# Substitutions in a nanobody designed against a RusA family endonuclease

The target was a RusA family crossover junction endodeoxyribonuclease from Caulobacteraceae, possibly a single domain of the full protein. Its site combined a helical face, bearing aromatic, small and acidic side chains, with neighbouring loops.

Target sequence: MTTTTSKSANALSAVLPFDPVPSPRPRVAVRGKFPTVYMPTDYMDWKKAVAAYVQDAGLSAPEGLFEAPVALDLVCHVERPKTSKLLYPKPDADNYAKSVMDAFNDSGRLWKDDCQVHDLRVRKRWAEGEPGVSFTLTYET

Starting nanobody (VHH): EVQLVESGGGLVQTGDSLRLSCAASGSALSLLPVAWFRQAPGKQRELVARVRFRRPPKYADFAKVRFTISRDTAKQTVYLQMSSLRPEDTAVYYCAVPFGLGTYWGQGTQVTVSS

All structures and outcomes were computed, not measured, and came from scoring the interfaces of predicted complexes. Residues were numbered sequentially along each chain, not by an antibody scheme. Each candidate carried nanobody substitutions and was compared with its parent, the best design so far, called the reference.

## 1. Phe99Tyr

Phe99Tyr, in CDR3, scored level with the starting design, which remained the reference. Phe99 had rested against target Tyr53, Asp56 and Ala57. The tyrosine variant could not be placed reliably, leaving the effect of its added hydroxyl uncertain.

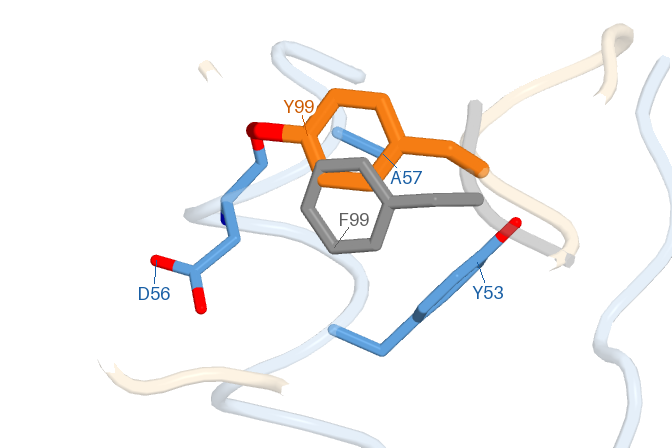
Phe99Tyr with target Tyr53, Asp56 and Ala57, showing the old side chain in gray, the new one in orange and target residues in blue. Only one of the repeated predictions is pictured each time, with dashes for its possible hydrogen bonds; the text goes by what most predictions agree on, which may be fewer bonds.

## 2. Leu31Tyr and Leu101Ala

Combining Leu31Tyr in CDR1 with Leu101Ala in CDR3 gave a candidate that scored far above the reference and replaced it. Leu31 had reached only target Ala49, whereas Tyr31 lay against Phe18, Ala49, Ala52 and Tyr53 and hydrogen-bonded to Asp56. Ala101 gave up the leucine's contact with target Thr5. A hydroxyl-tipped ring plausibly suited this nonpolar patch with an acidic edge, although neither substitution was tested alone.

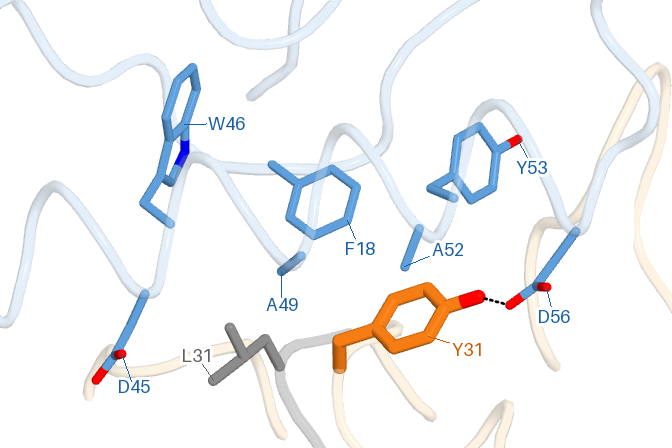
Leu31Tyr with target residues including Phe18, Ala49, Ala52, Tyr53 and Asp56.

## 3. Tyr31Leu and Arg52Lys

The candidate carrying Tyr31Leu and, in CDR2, Arg52Lys scored far below the reference. It removed both the ring on the helical face and the arginine that formed salt bridges with target Asp19 and Glu79. Lysine keeps the charge but offers fewer hydrogen-bonding directions. With no dependable pose, the loss could not be assigned to either change.

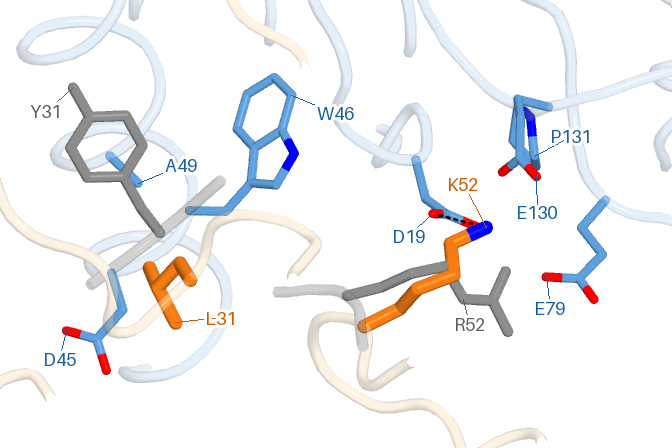
Tyr31Leu and Arg52Lys with target residues including Ala49, Asp19 and Glu79.

## 4. Tyr31Leu and Lys58Ser

Pairing Tyr31Leu with the CDR2 substitution Lys58Ser put the score far below the reference. Leu31 retained only target Ala49, losing the wider packing and the hydrogen bond to Asp56. Short, neutral Ser58 had nothing to replace the lysine's salt bridge with target Glu130, and nanobody Arg50 also stopped packing against that glutamate. Either region could have contributed to the drop.

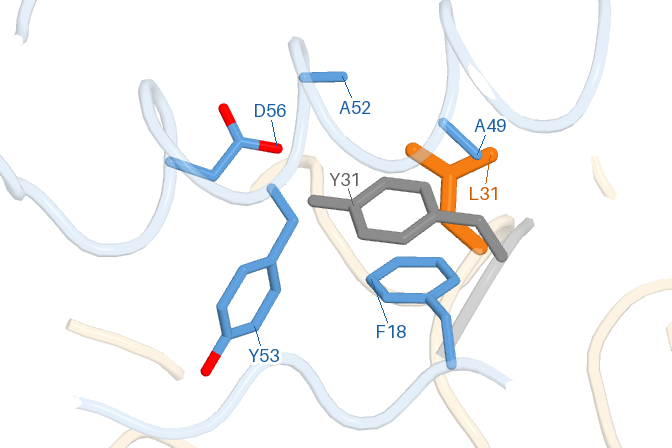
Tyr31Leu with target Phe18, Ala49, Ala52, Tyr53 and Asp56.

## 5. Arg55His and Pro98Arg

With Arg55His in CDR2 and Pro98Arg in CDR3, the score was essentially unchanged, and the reference stood. His55 only grazed target Asp19, with which the arginine had formed a salt bridge. Arg98 kept the proline's contact with target Pro17, reached Glu130 and hydrogen-bonded to the Pro131 backbone. Elsewhere, nanobody Arg50 lost its packing against Glu130, and Arg54 its salt bridge with target Asp42. Gains and losses may have cancelled.

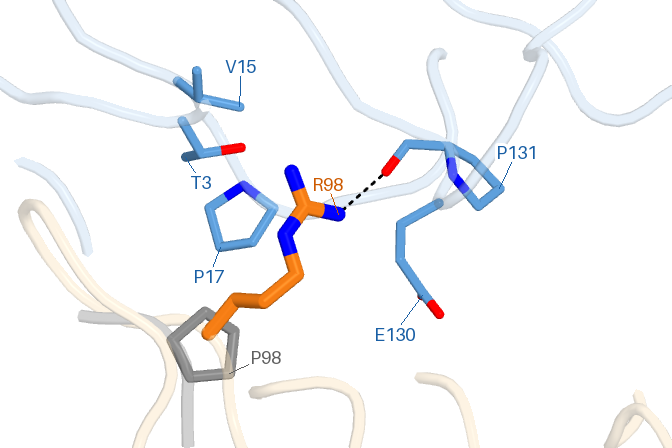
Pro98Arg with target residues including Pro17, Glu130 and Pro131.

## 6. Arg50Asn

Arg50Asn, in CDR2, scored above the reference and was carried forward. Packing and a salt bridge with target Glu130 gave way to a hydrogen bond with the same residue. Meanwhile, nanobody Arg52 gained contact with target Pro131, and Lys58 formed a salt bridge with target Glu79. The smaller, neutral amide may have let these basic neighbours settle differently, offsetting the lost charge pair.

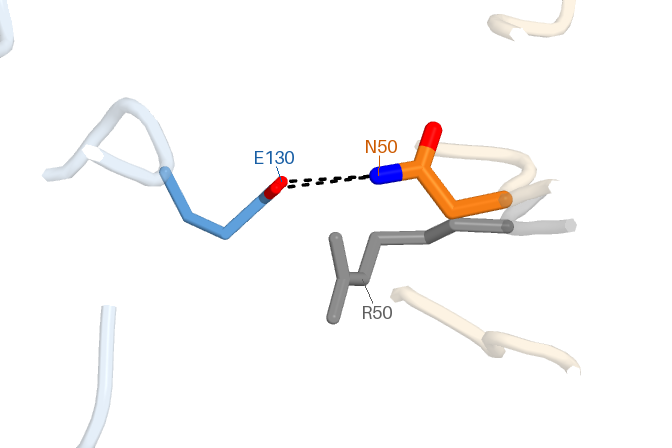
Arg50Asn with target Glu130.

## 7. Tyr31Leu and Phe99Arg

Together, Tyr31Leu and Phe99Arg scored far below the new reference. Leu31 again met only target Ala49, and Arg99 merely brushed Tyr53, Asp56 and Ala57, where the phenylalanine had sat closely. Both rings flanking target Tyr53 were thus gone. A flexible, charged chain appeared a poor substitute for a flat ring, even near Asp56, though its separate cost was unknown.

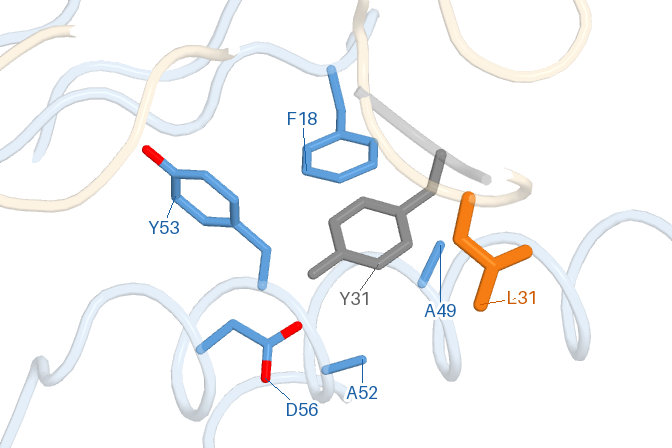
Tyr31Leu with target Phe18, Ala49, Ala52, Tyr53 and Asp56.

## 8. Pro33Phe and Arg52Leu

Pro33Phe in CDR1, combined with Arg52Leu, scored far below the reference. Pro33 had leaned on target Pro17, while Arg52 had paired with Asp19 and Glu79 and touched Pro131. Leucine cannot form salt bridges, and phenylalanine adds bulk while removing proline's backbone restraint. Both explanations remained tentative because the complex was not modelled reliably.

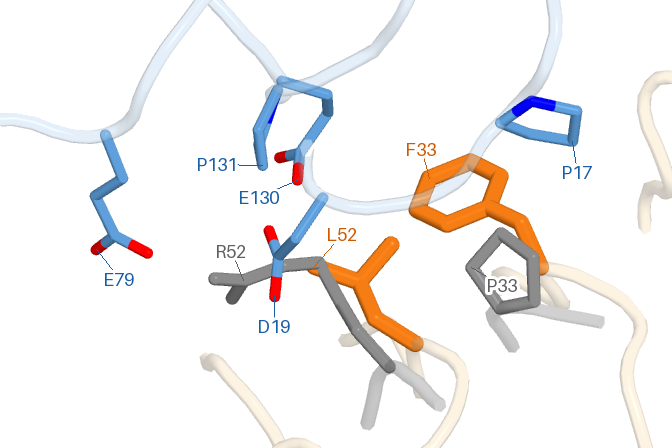
Arg52Leu and Pro33Phe with target residues including Pro17, Asp19 and Glu79.

## 9. Arg52Tyr and Lys58His

Introducing Arg52Tyr and Lys58His left the candidate scoring far below the reference. Both original side chains had formed salt bridges with target Glu79, and Arg52 also with Asp19. Largely uncharged rings would probably complement this acidic region less well, but no trustworthy pose emerged to show it.

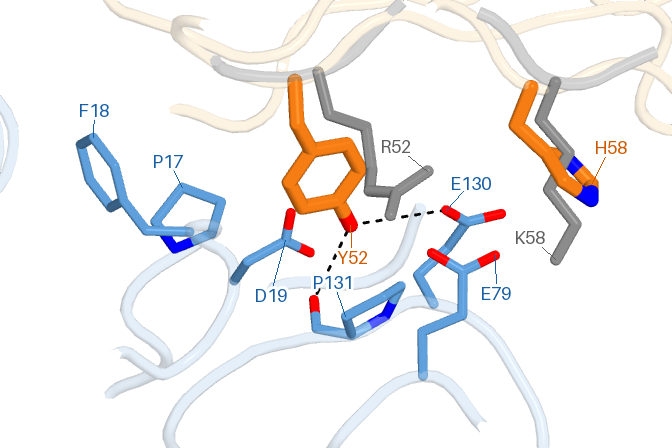
Arg52Tyr and Lys58His with target residues including Asp19, Glu79 and Glu130.

## 10. Arg54Ile and Gly102Arg

A candidate with Arg54Ile in CDR2 and Gly102Arg in CDR3 scored far below the reference. Arg54 had formed salt bridges with target Asp42 and Asp45, whereas Ile54 made only packing contacts, with Asp42 and Trp46. Gly102 had skimmed target Thr3, and Arg102 found no lasting partner. Nanobody Arg52 also lost contact with target Pro131, and Phe53 with target Phe18. A nonpolar branch beside carboxylates, or extra bulk in CDR3, may have disturbed the fit.

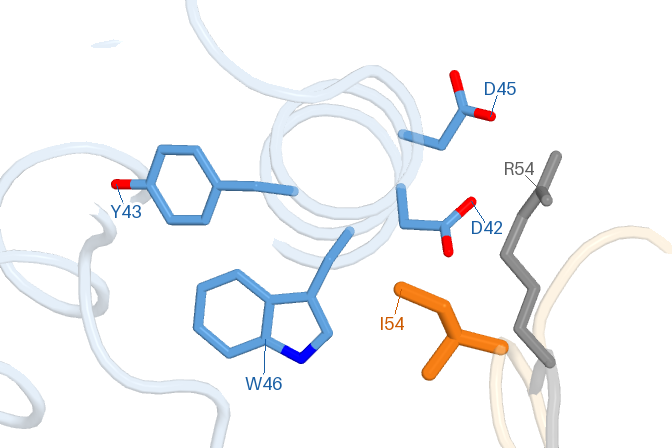
Arg54Ile with target Asp42, Tyr43, Asp45 and Trp46.

## 11. Arg54Gln and Gly102Ser

Arg54Gln with Gly102Ser scored above the reference and took its place. Gln54 exchanged the salt bridges with target Asp42 and Asp45 for a hydrogen bond to the Asp42 backbone. Ser102, like glycine, stayed at the fringe of target Thr3. The salt bridges therefore seemed dispensable, perhaps because exposed charge pairs compete with water. The contacts did not establish which substitution produced the gain.

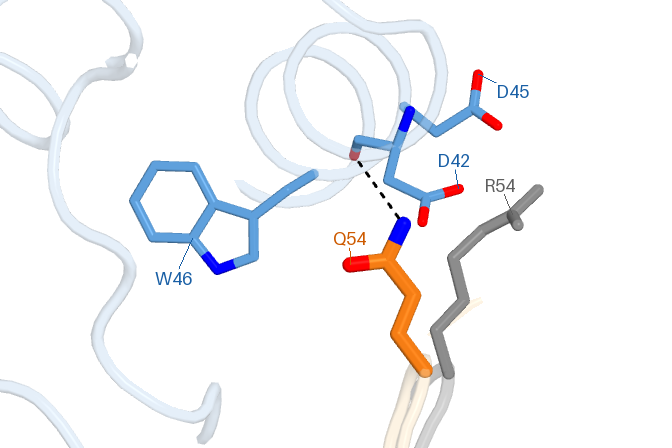
Arg54Gln with target Asp42, Asp45 and Trp46.

## 12. Asn50Arg and Lys58His

Asn50Arg and Lys58His together scored about even with the reference, which was kept. Asn50 had by then only a faint contact with target Glu130, and Arg50 restored both packing and the salt bridge. His58 lost the lysine's salt bridge with target Glu79. One charge pair may have compensated for the other. The result also suggested that Lys58His alone did not explain the drop in candidate 9.

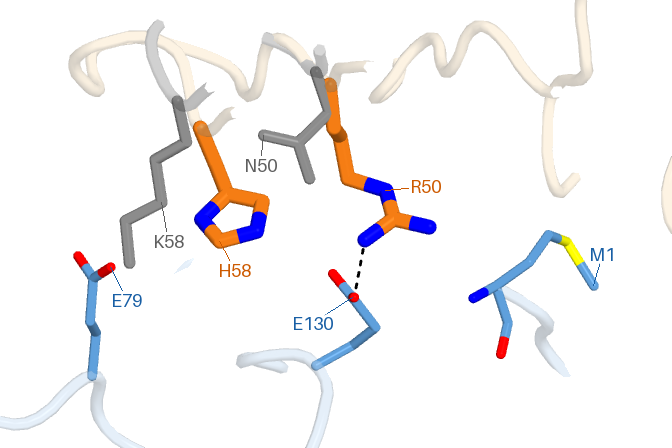
Asn50Arg and Lys58His with target Met1, Glu79 and Glu130.

## 13. Pro33Phe and Arg55His

The pair Pro33Phe and Arg55His scored far below the reference. Despite its size, Phe33 scarcely met target Pro17, and His55 traded contact with target Asp19 for a hydrogen bond to Glu79. Nanobody Asn50 gained a hydrogen bond, and Arg52 a salt bridge, with target Glu130. Because Arg55His had been tolerated in candidate 5, Pro33Phe was the likelier cause, possibly through a change in CDR1 shape, though the backgrounds differed.

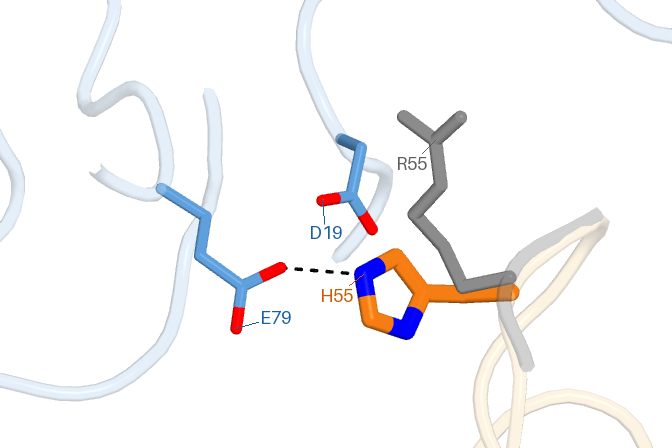
Arg55His with target Asp19 and Glu79.

## 14. Leu32Val

On its own, the CDR1 substitution Leu32Val scored below the reference. Both side chains contacted target Tyr53, and nanobody Asn50 gained a hydrogen bond to target Glu130, so the contacts did not explain the decline. The shorter, β-branched valine may have filled the space less snugly.

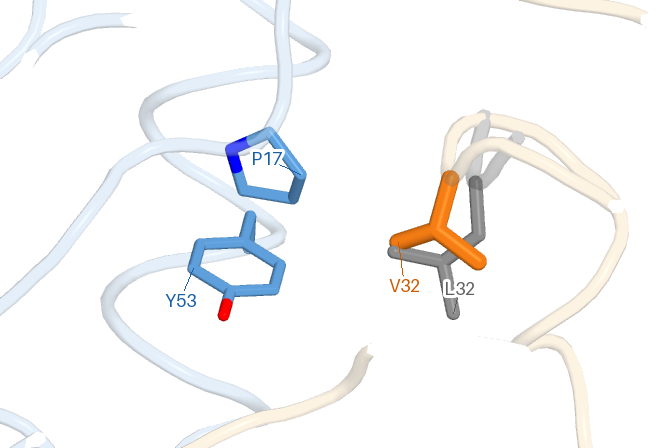
Leu32Val with target Pro17 and Tyr53.

## 15. Arg52Ser and Gly100Glu

When Arg52Ser was joined by Gly100Glu in CDR3, the candidate scored far below the reference. Serine lacks the reach and charge with which Arg52 engaged target Asp19 and Glu79. Gly100 had hydrogen-bonded through its backbone to target Tyr53, and glutamate might crowd that approach while adding negative charge at an acidic site. The predicted arrangement was too uncertain to confirm either reading.

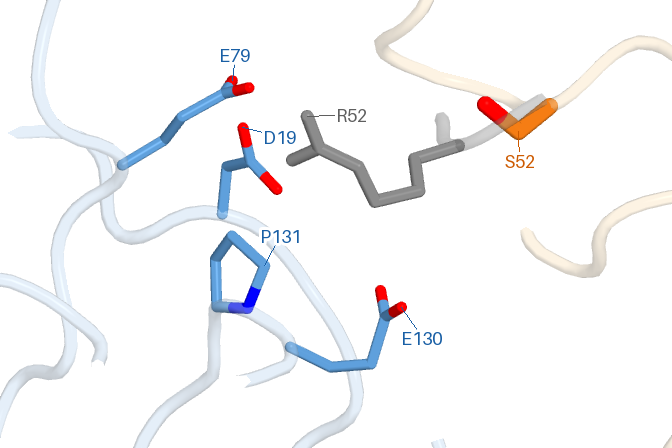
Arg52Ser with target Asp19, Glu79, Glu130 and Pro131.

## Final design

Candidate 11 was the best overall, scoring far above the starting design with a confidently predicted interface. It carried Leu31Tyr, Arg50Asn, Arg54Gln, Leu101Ala and Gly102Ser.

Final nanobody: EVQLVESGGGLVQTGDSLRLSCAASGSALSYLPVAWFRQAPGKQRELVANVRFQRPPKYADFAKVRFTISRDTAKQTVYLQMSSLRPEDTAVYYCAVPFGASTYWGQGTQVTVSS

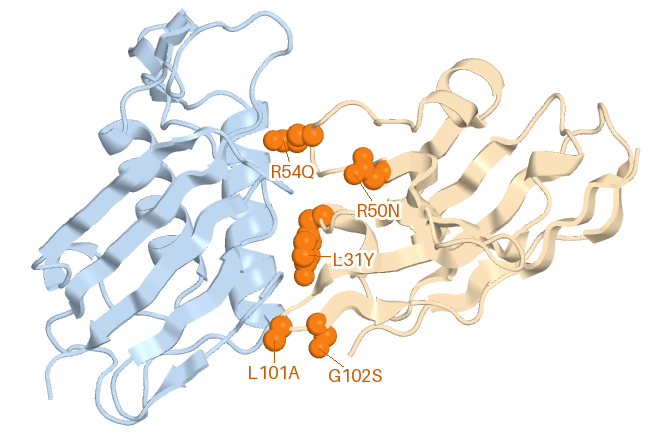
The final complex, with the target in pale blue, the nanobody in pale orange and side chains that differ from the start as orange spheres.

## What the predictions favoured

On the helical face, the predictions favoured aromatic and nonpolar nanobody side chains. Tyr31 covered target Phe18, Ala49, Ala52 and Tyr53 while hydrogen-bonding to Asp56. Leu32, Phe99 and the Gly100 backbone also engaged target Tyr53. Nanobody Phe53, never varied, lay against target Phe18, Asp45, Trp46 and Ala49, and Pro33 met target Pro17.

At the acidic loops, they favoured Arg52 spanning target Asp19 and Glu79, supported by Arg55 and Lys58, which appeared more replaceable. Positive charge was not needed everywhere: the best design had neutral amides at nanobody positions 50 and 54, and small residues at 101 and 102 near the target's N-terminus.

The predictions disfavoured shortening Leu32 to valine. Every candidate that replaced Tyr31 or Arg52, or introduced Phe33, also scored far below its reference, as did those with Arg99, Glu100, or Ile54 with Arg102. These substitutions were always paired with another, so they were changes to avoid on the evidence of combinations, with their individual costs unresolved.